# Substitutions in a minibinder against a Saliniramus cupin domain

The starting design is a 90-residue minibinder that lays three helices and a long loop against the strands and adjoining loops of a cupin domain from Saliniramus. All structures and binding outcomes here are computed predictions, not measurements.

Target sequence: MQKAVSELQAEDDRMRITRWTFAPATETGWHRHAWPYAVVPVQGGMLTVVDSEGERDYEIRTGESYARACGTEHNIVNNSNAPIVFVEIEIKR

Starting design: MSEIYENLSIEEKAMVNLAIKIAELYKDIGEFEEDEEYPFDVGEVADKEIDEVLSKHSKLFIEMLNVILDVEDEEEMEKLAIEQLKKANQ

Computed backbone of the complex, before any changes:
């Protein structure tokens, strides 16, 4: 499967901002979050989250942001027919 | 929000709101539990302004956020965030 596009927006010793663009049929690849992070959807849609417990559909919606602790380990897949875009803000704490 | 905040442009409001929200999350981040999601609302600004801030003005945003990350008082956060905007317009 092809990889989603990640574009580093900014980074310093306290945080990292990355813009993710998921064309249909693209994925992040398996990764573990070393830091807590916030997700700010820009163009929402239905993602597939793959983790150690299996696969689940997860809808992200513009205007509905969220944060998670460090330690999350997963692959994020766009199995939909439309592009999905979000910005990820990692807080190095 | 202050009267000075209300006179900011939509993009400036987006930047300040997002920075304050992230700084608020940062205070609680050590209490986050794995496998939990913590929703937050960026306020009245549209997603295109948020994307523009984070893609076109990310360095100013990081500088603003760094100034307010450890500030406890919300009024002080707003004041300092707006001061960063004024410095950037120099």
């Amino acid at each position: 499967m092809q990889k989603a596009v990640s574009e580093l927006q900014a980074e310093d010793d306290r945080m990292r901002i990355t813009r993710w663009t998921f064309a249909p049929a693209t994925e992040t690849g398996w990764h573990r979050h070393a830091w807590p992070y916030a997700v700010v959807p820009v163009q929402g849609g239905m993602l597939t989250v793959v983790d150690s417990e299996g696969e689940r559909d997860y809808e992200i919606r513009t205007g509905e942001s969220y944060a998670r602790a460090c330690g999350t380990e997963h692959n994020i897949v766009n199995n939909s027919n439309a592009p999905i875009v979000f910005v990820e803000i990692e807080i190095k704490r | 929000m202050s009267e000075i905040y209300e006179n900011l442009s939509i993009e400036e409001k987006a930047m300040v709101n997002l920075a304050i929200k992230i700084a608020e999350l940062y205070k609680d981040i050590g209490e986050f539990e794995e496998d939990e999601e913590y929703p937050f609302d960026v306020g009245e600004v549209a997603d295109k302004e948020i994307d523009e801030v984070l893609s076109k003005h990310s360095k100013l945003f990081i500088e603003m956020l760094n100034v307010i990350l450890d500030v406890e008082d919300e009024e002080e956060m707003e004041k300092l965030a707006i001061e960063q905007l004024k410095k950037a317009n120099q």

Binder Ile22, Leu54, Phe61, Ile62 and Leu65 cover a hydrophobic patch formed by target Met15, Ile17, Val87 and Ile89. In the binder's loop, Tyr38 and Phe40 pair their backbones with target Ala67 and Ser65. Binder Glu37, Asp51 and Asp70 form salt bridges with target Arg68, Arg19 and Arg14, respectively.

## Step 1: p.Glu37Leu + p.Ile62Val

When p.Glu37Leu + p.Ile62Val is modeled, the complex is about as stable as before. Binder Leu37 still touches target Tyr58 and Tyr66 but cannot keep the hydrogen bond to Tyr58 or the salt bridge to Arg68. In helix 4, the shorter Val62 loses target Ala10. These losses appear tolerable, and the starting design is retained.

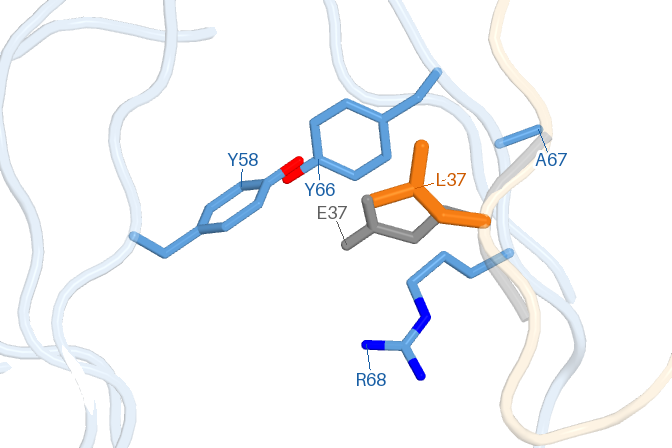
Binder p.Glu37Leu near target Tyr58, Tyr66 and Arg68, with the old side chain gray, the new one orange and target residues blue. These views use one predicted model apiece and draw its polar contacts as dashes; the text goes by what most predictions agree on, which may be fewer bonds.

## Step 2: p.Asp47Ile + p.Leu54Met

Calculations indicate that p.Asp47Ile + p.Leu54Met is roughly neutral toward complex formation. In binder helix 3, Ile47 trades a hydrogen bond to the target Gly63 backbone for nonpolar contact that extends to target Val42. Met54 keeps target Ile17 and Val87 but loses Ile89. Gains and losses may cancel, and neither substitution is kept.

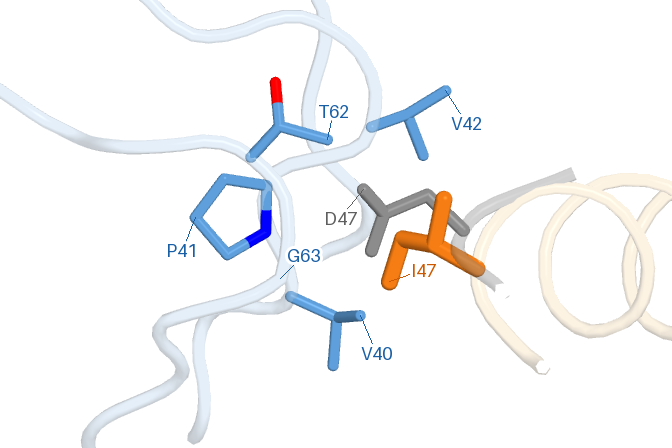
Binder p.Asp47Ile near target Val42, Thr62 and Gly63.

## Step 3: p.Tyr38Asn + p.Phe40Tyr

The pair p.Tyr38Asn + p.Phe40Tyr is a predicted loss for binding. Both loop residues now only graze the target, and their backbone hydrogen bonds to target Ala67 and Ser65 disappear. The original side chains probably help hold the loop where its backbone can pair.

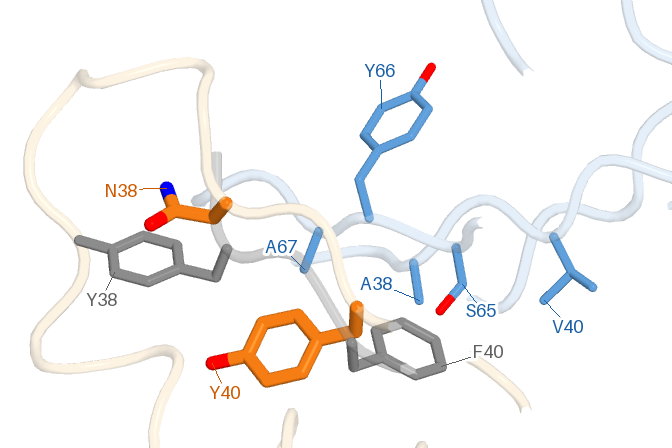
Binder p.Tyr38Asn + p.Phe40Tyr near target Ala38, Ser65, Tyr66 and Ala67.

## Step 4: p.Pro39Met + p.Phe40Ile + p.Leu54Lys

For p.Pro39Met + p.Phe40Ile + p.Leu54Lys, predicted binding is sharply down. Binder position 39 stays peripheral, while Ile40 keeps the backbone bond but loses target Ala38. Lys54 gives up leucine's close fit with target Ile17, Val87 and Ile89. A charge facing this nonpolar patch is a plausible cost, although its share is not isolated.

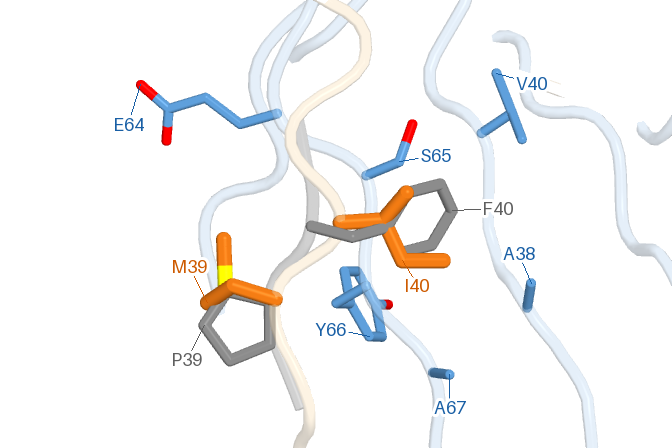
Binder p.Pro39Met + p.Phe40Ile near target Ala38, Glu64, Ser65 and Tyr66.

## Step 5: p.Leu54Glu + p.Phe61Met + p.Leu65Asp

When p.Leu54Glu + p.Phe61Met + p.Leu65Asp is modeled, the complex is strongly destabilized. The binder cannot be placed reliably, so its new contacts are unknown. The original residues cover target Met15, Ile17, Val87 and Ile89, a surface that would probably offer two carboxylates little in return for shedding water.

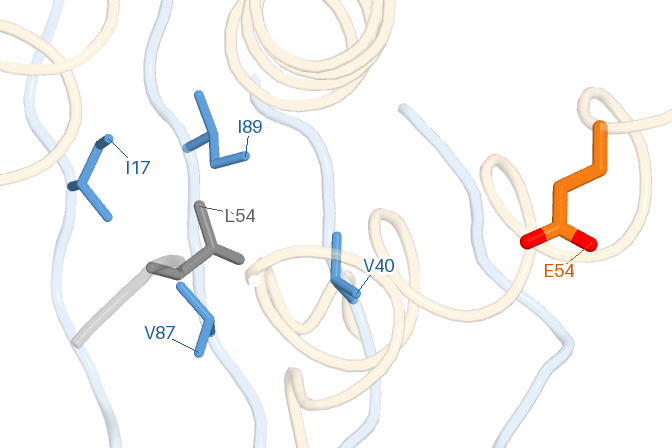
Binder p.Leu54Glu, overlaid on the earlier pose, near target Ile17, Val87 and Ile89.

## Step 6: p.Asp51Asn + p.Leu65Gln

Calculations indicate that p.Asp51Asn + p.Leu65Gln disfavors complex formation. Neutral Asn51 in helix 3 stays against target Val42 but loses the salt bridge to target Arg19. Gln65 still meets target Met15, now with a polar side chain. Either change could account for the decline, which a new hydrogen bond from binder Ser55 to target Arg19 does not prevent.

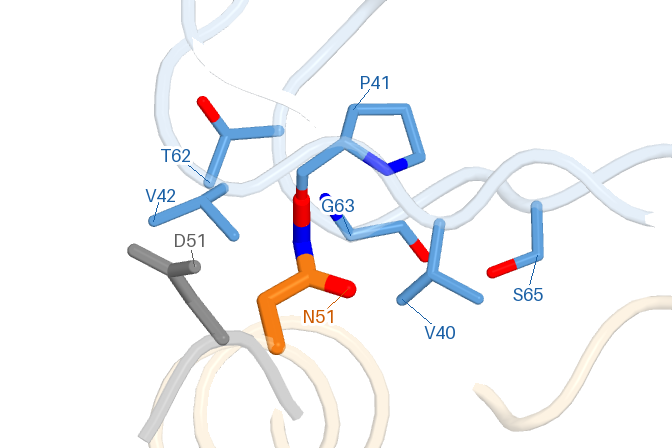
Binder p.Asp51Asn near target Val40 and Val42, with the old binder overlaid on the new pose.

## Step 7: p.Glu34Tyr + p.Ile62Val

The pair p.Glu34Tyr + p.Ile62Val is a predicted setback for binding. Loop position 34, previously marginal, gains a hydrogen bond to the target Gly71 backbone, while Val62 again loses target Ala10. Elsewhere, contacts shift, and binder Ile29 leaves target Ile91. Since Val62 is tolerated in step 1, suspicion falls on the tyrosine or the combination.

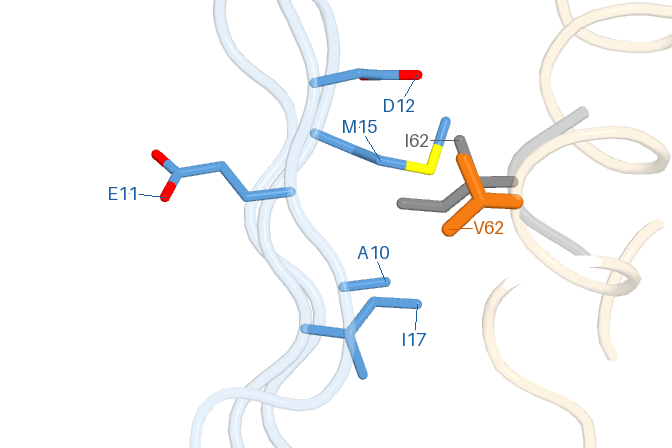
Binder p.Ile62Val near target Ala10, Met15 and Ile17.

## Step 8: p.Ile22Phe + p.Glu34Arg + p.Asp70Ala

For p.Ile22Phe + p.Glu34Arg + p.Asp70Ala, predicted binding falls steeply, and no dependable arrangement emerges. In helix 2, phenylalanine may be too bulky where Ile22 meets target Ile89. Ala70 cannot form the salt bridge to target Arg14, and Arg34 reverses a charge in the binder loop. Their contributions cannot be separated.

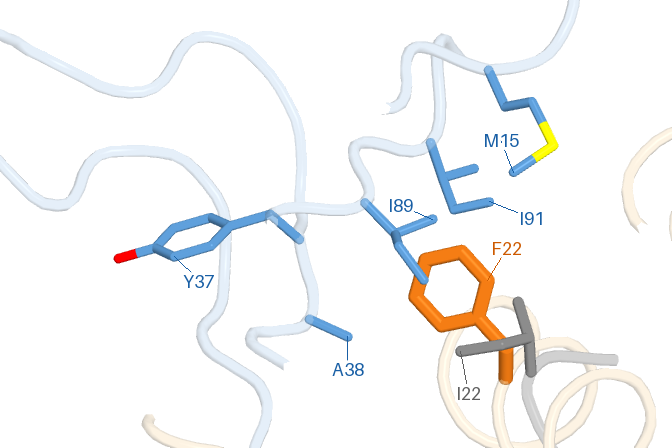
Binder p.Ile22Phe near target Met15, Ile89 and Ile91.

## Step 9: p.Glu37Asp + p.Phe40Lys

When p.Glu37Asp + p.Phe40Lys is modeled, the complex is greatly destabilized and its geometry becomes uncertain. Asp37 has less reach toward target Tyr58 and Arg68, and Lys40 replaces the ring that rests against target Ala38 and Tyr66. Position 37 accepts leucine in step 1, which points tentatively to the lysine.

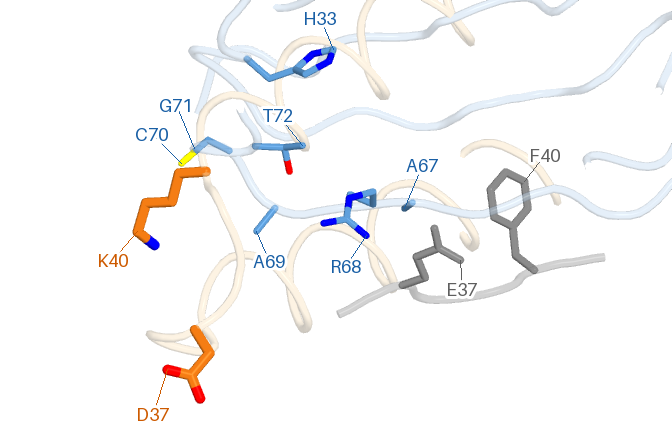
Binder p.Glu37Asp + p.Phe40Lys, overlaid on the earlier pose, with target Ala67, Arg68 and Ala69.

## Step 10: p.Asp41Ser + p.Ala46Thr + p.Asp47Ala

The set p.Asp41Ser + p.Ala46Thr + p.Asp47Ala is a predicted gain for binding and replaces the start as the best design so far. Binder positions 41 and 46 have no lasting target contact before or after, and Ala47 gives up the hydrogen bond to target Gly63.

The new contacts arise elsewhere: binder Leu18 reaches target Ile89, Asp51 settles against target Arg19, and Ser55 hydrogen-bonds to target Gln9. Removing two nearby negative charges may let helix 3 seat better, but no single substitution can be credited. All three are carried forward.

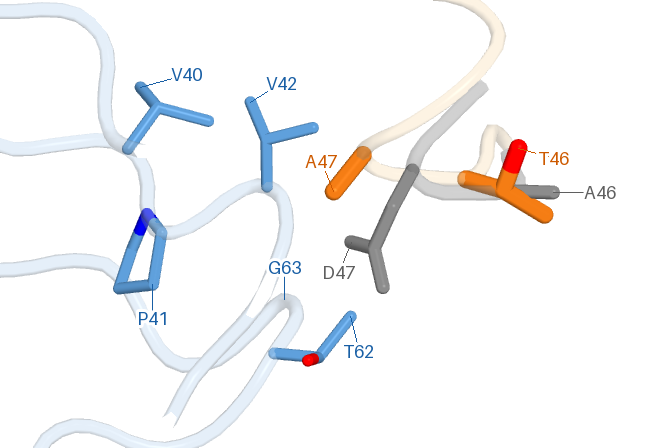
Binder p.Ala46Thr + p.Asp47Ala with target Val42, Thr62 and Gly63.

## Step 11: p.Phe32Ile + p.Leu54Ala + p.Ile62Phe

For p.Phe32Ile + p.Leu54Ala + p.Ile62Phe, predicted binding is far below that of the best design so far. Loop residue Ile32 loses the ring's close contact with target Ala67 through Ala69, and Ala54 largely withdraws from target Ile17 and Val87. Phe62 keeps the same neighbors as isoleucine. Lost hydrophobic coverage is a likely cause, though crowding at 62 is possible.

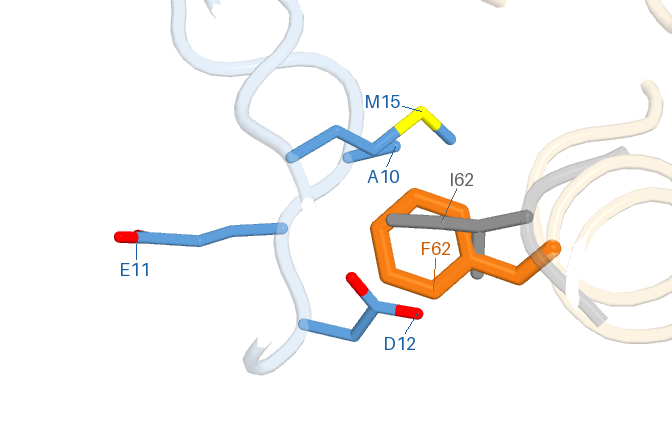
Binder p.Ile62Phe near target Ala10, Glu11, Asp12 and Met15.

## Step 12: p.Val42Thr + p.Ser55Val

Calculations indicate that p.Val42Thr + p.Ser55Val disfavors complex formation. Binder loop position 42 loses only a glancing contact with target Ser65. Val55 lacks the hydroxyl that bonds to target Gln9, and binder Tyr26 loses a hydrogen bond to target Arg14. These polar losses may contribute.

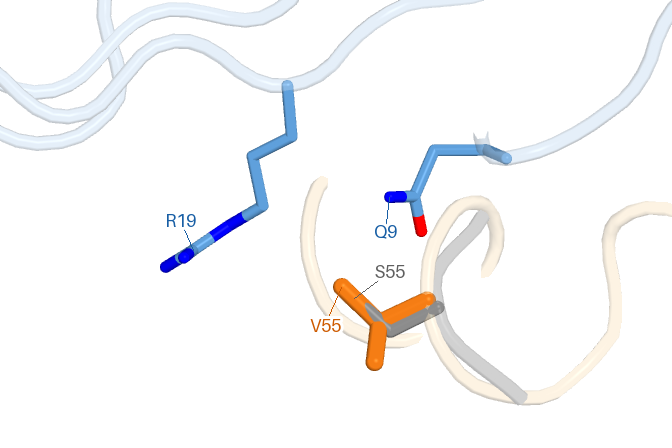
Binder p.Ser55Val near target Gln9 and Arg19.

## Step 13: p.Ile50Val + p.Ser55Val

The pair p.Ile50Val + p.Ser55Val is predicted to be about neutral for binding and is not kept. In helix 3, Val50 draws back from target Val40, and both hydrogen bonds lost in step 12 are again absent. The contacts do not explain the milder outcome, but it suggests that neither bond is indispensable.

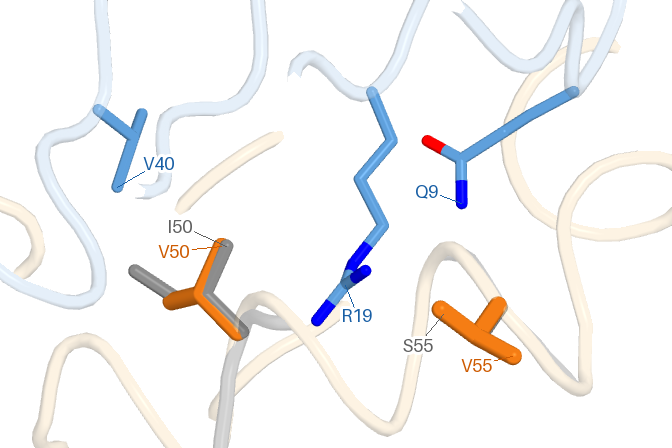
Binder p.Ile50Val + p.Ser55Val near target Gln9, Arg19 and Val40.

## Step 14: p.Ile29Ala + p.Phe32Met

For p.Ile29Ala + p.Phe32Met, predicted binding is essentially flat, leaving the best design so far unchanged. In helix 2, Ala29 keeps target Pro36 but loses target Ile91. Met32 preserves phenylalanine's contacts with target Ala67 through Ala69, suggesting that a long, flexible nonpolar side chain can stand in for the ring.

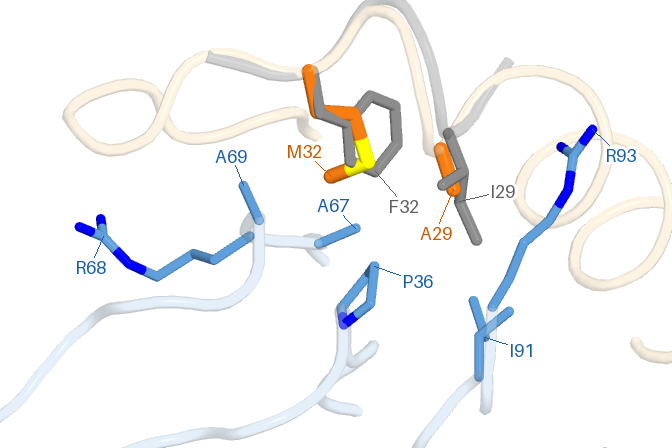
Binder p.Ile29Ala + p.Phe32Met near target Pro36, Ala67, Ala69 and Ile91.

## Step 15: p.Val42Thr + p.Ser58Pro

When p.Val42Thr + p.Ser58Pro is modeled, the complex is stabilized, and both substitutions enter the best design so far. Binder Thr42 makes no persistent target contact. Pro58 stays against target Gln9 but loses serine's hydrogen bond to its backbone, so the contacts do not explain the gain. Proline may stiffen the beginning of helix 4. Thr42 also appears in the unfavorable step 12, making proline the likelier contributor, although it is not tested alone.

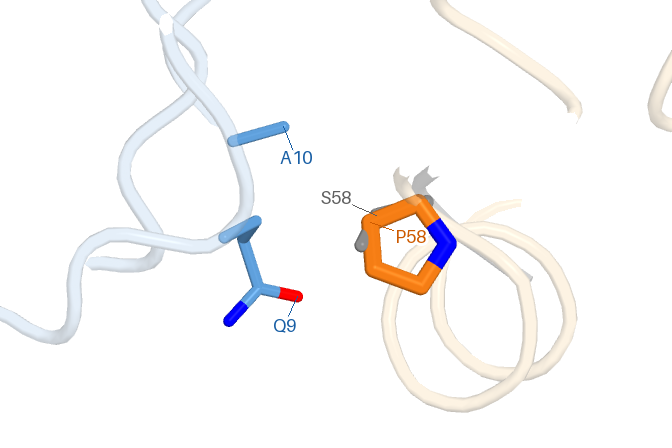
Binder p.Ser58Pro near target Gln9 and Ala10.

## Step 16: p.Ser55Val + p.Leu65Val

Calculations indicate that p.Ser55Val + p.Leu65Val works against complex formation. Val55 again forfeits the bond to target Gln9, Val65 still touches target Met15, and binder Leu18 leaves target Ile89. Because Val55 is tolerated in step 13, valine's shorter reach and poorer helix preference at 65 may matter.

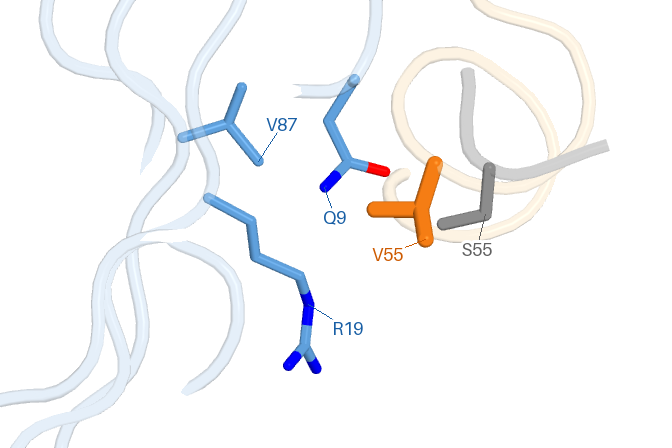
Binder p.Ser55Val near target Gln9, Arg19 and Val87.

## The resulting design and the target's preferences

The best design overall carries p.Asp41Ser + p.Val42Thr + p.Ala46Thr + p.Asp47Ala + p.Ser58Pro. It is predicted to bind far better than the start, with a confidently modeled interface.

Final design: MSEIYENLSIEEKAMVNLAIKIAELYKDIGEFEEDEEYPFSTGEVTAKEIDEVLSKHPKLFIEMLNVILDVEDEEEMEKLAIEQLKKANQ

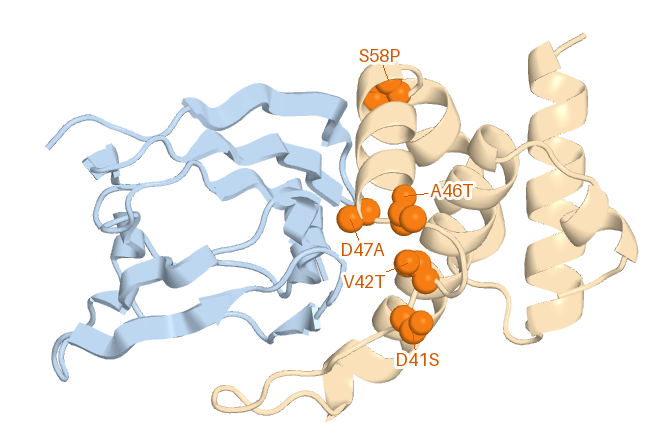
The final complex, with the target pale blue, the binder pale orange and side chains that differ from the start as orange spheres.

The predictions favor nonpolar binder residues at 18, 22, 61, 62 and 65 over target Met15, Ile17, Ile89 and Ile91, with leucine or methionine nearby at 54. In the loop, they favor Tyr38 and Phe40 for backbone pairing, and phenylalanine or methionine at 32. Acidic residues at 51 and 70 complement target Arg19 and Arg14, whereas the charge at 37 appears replaceable. The favored changes lie at the margins, with fewer acidic residues at 41 and 47 and proline at 58, each introduced alongside other substitutions.

On the evidence of combined substitutions, the predictions argue against a charge or alanine at binder position 54, polar or shorter side chains at 65, added bulk at 22, loss of the acids at 51 and 70, and replacement of Tyr38 or Phe40.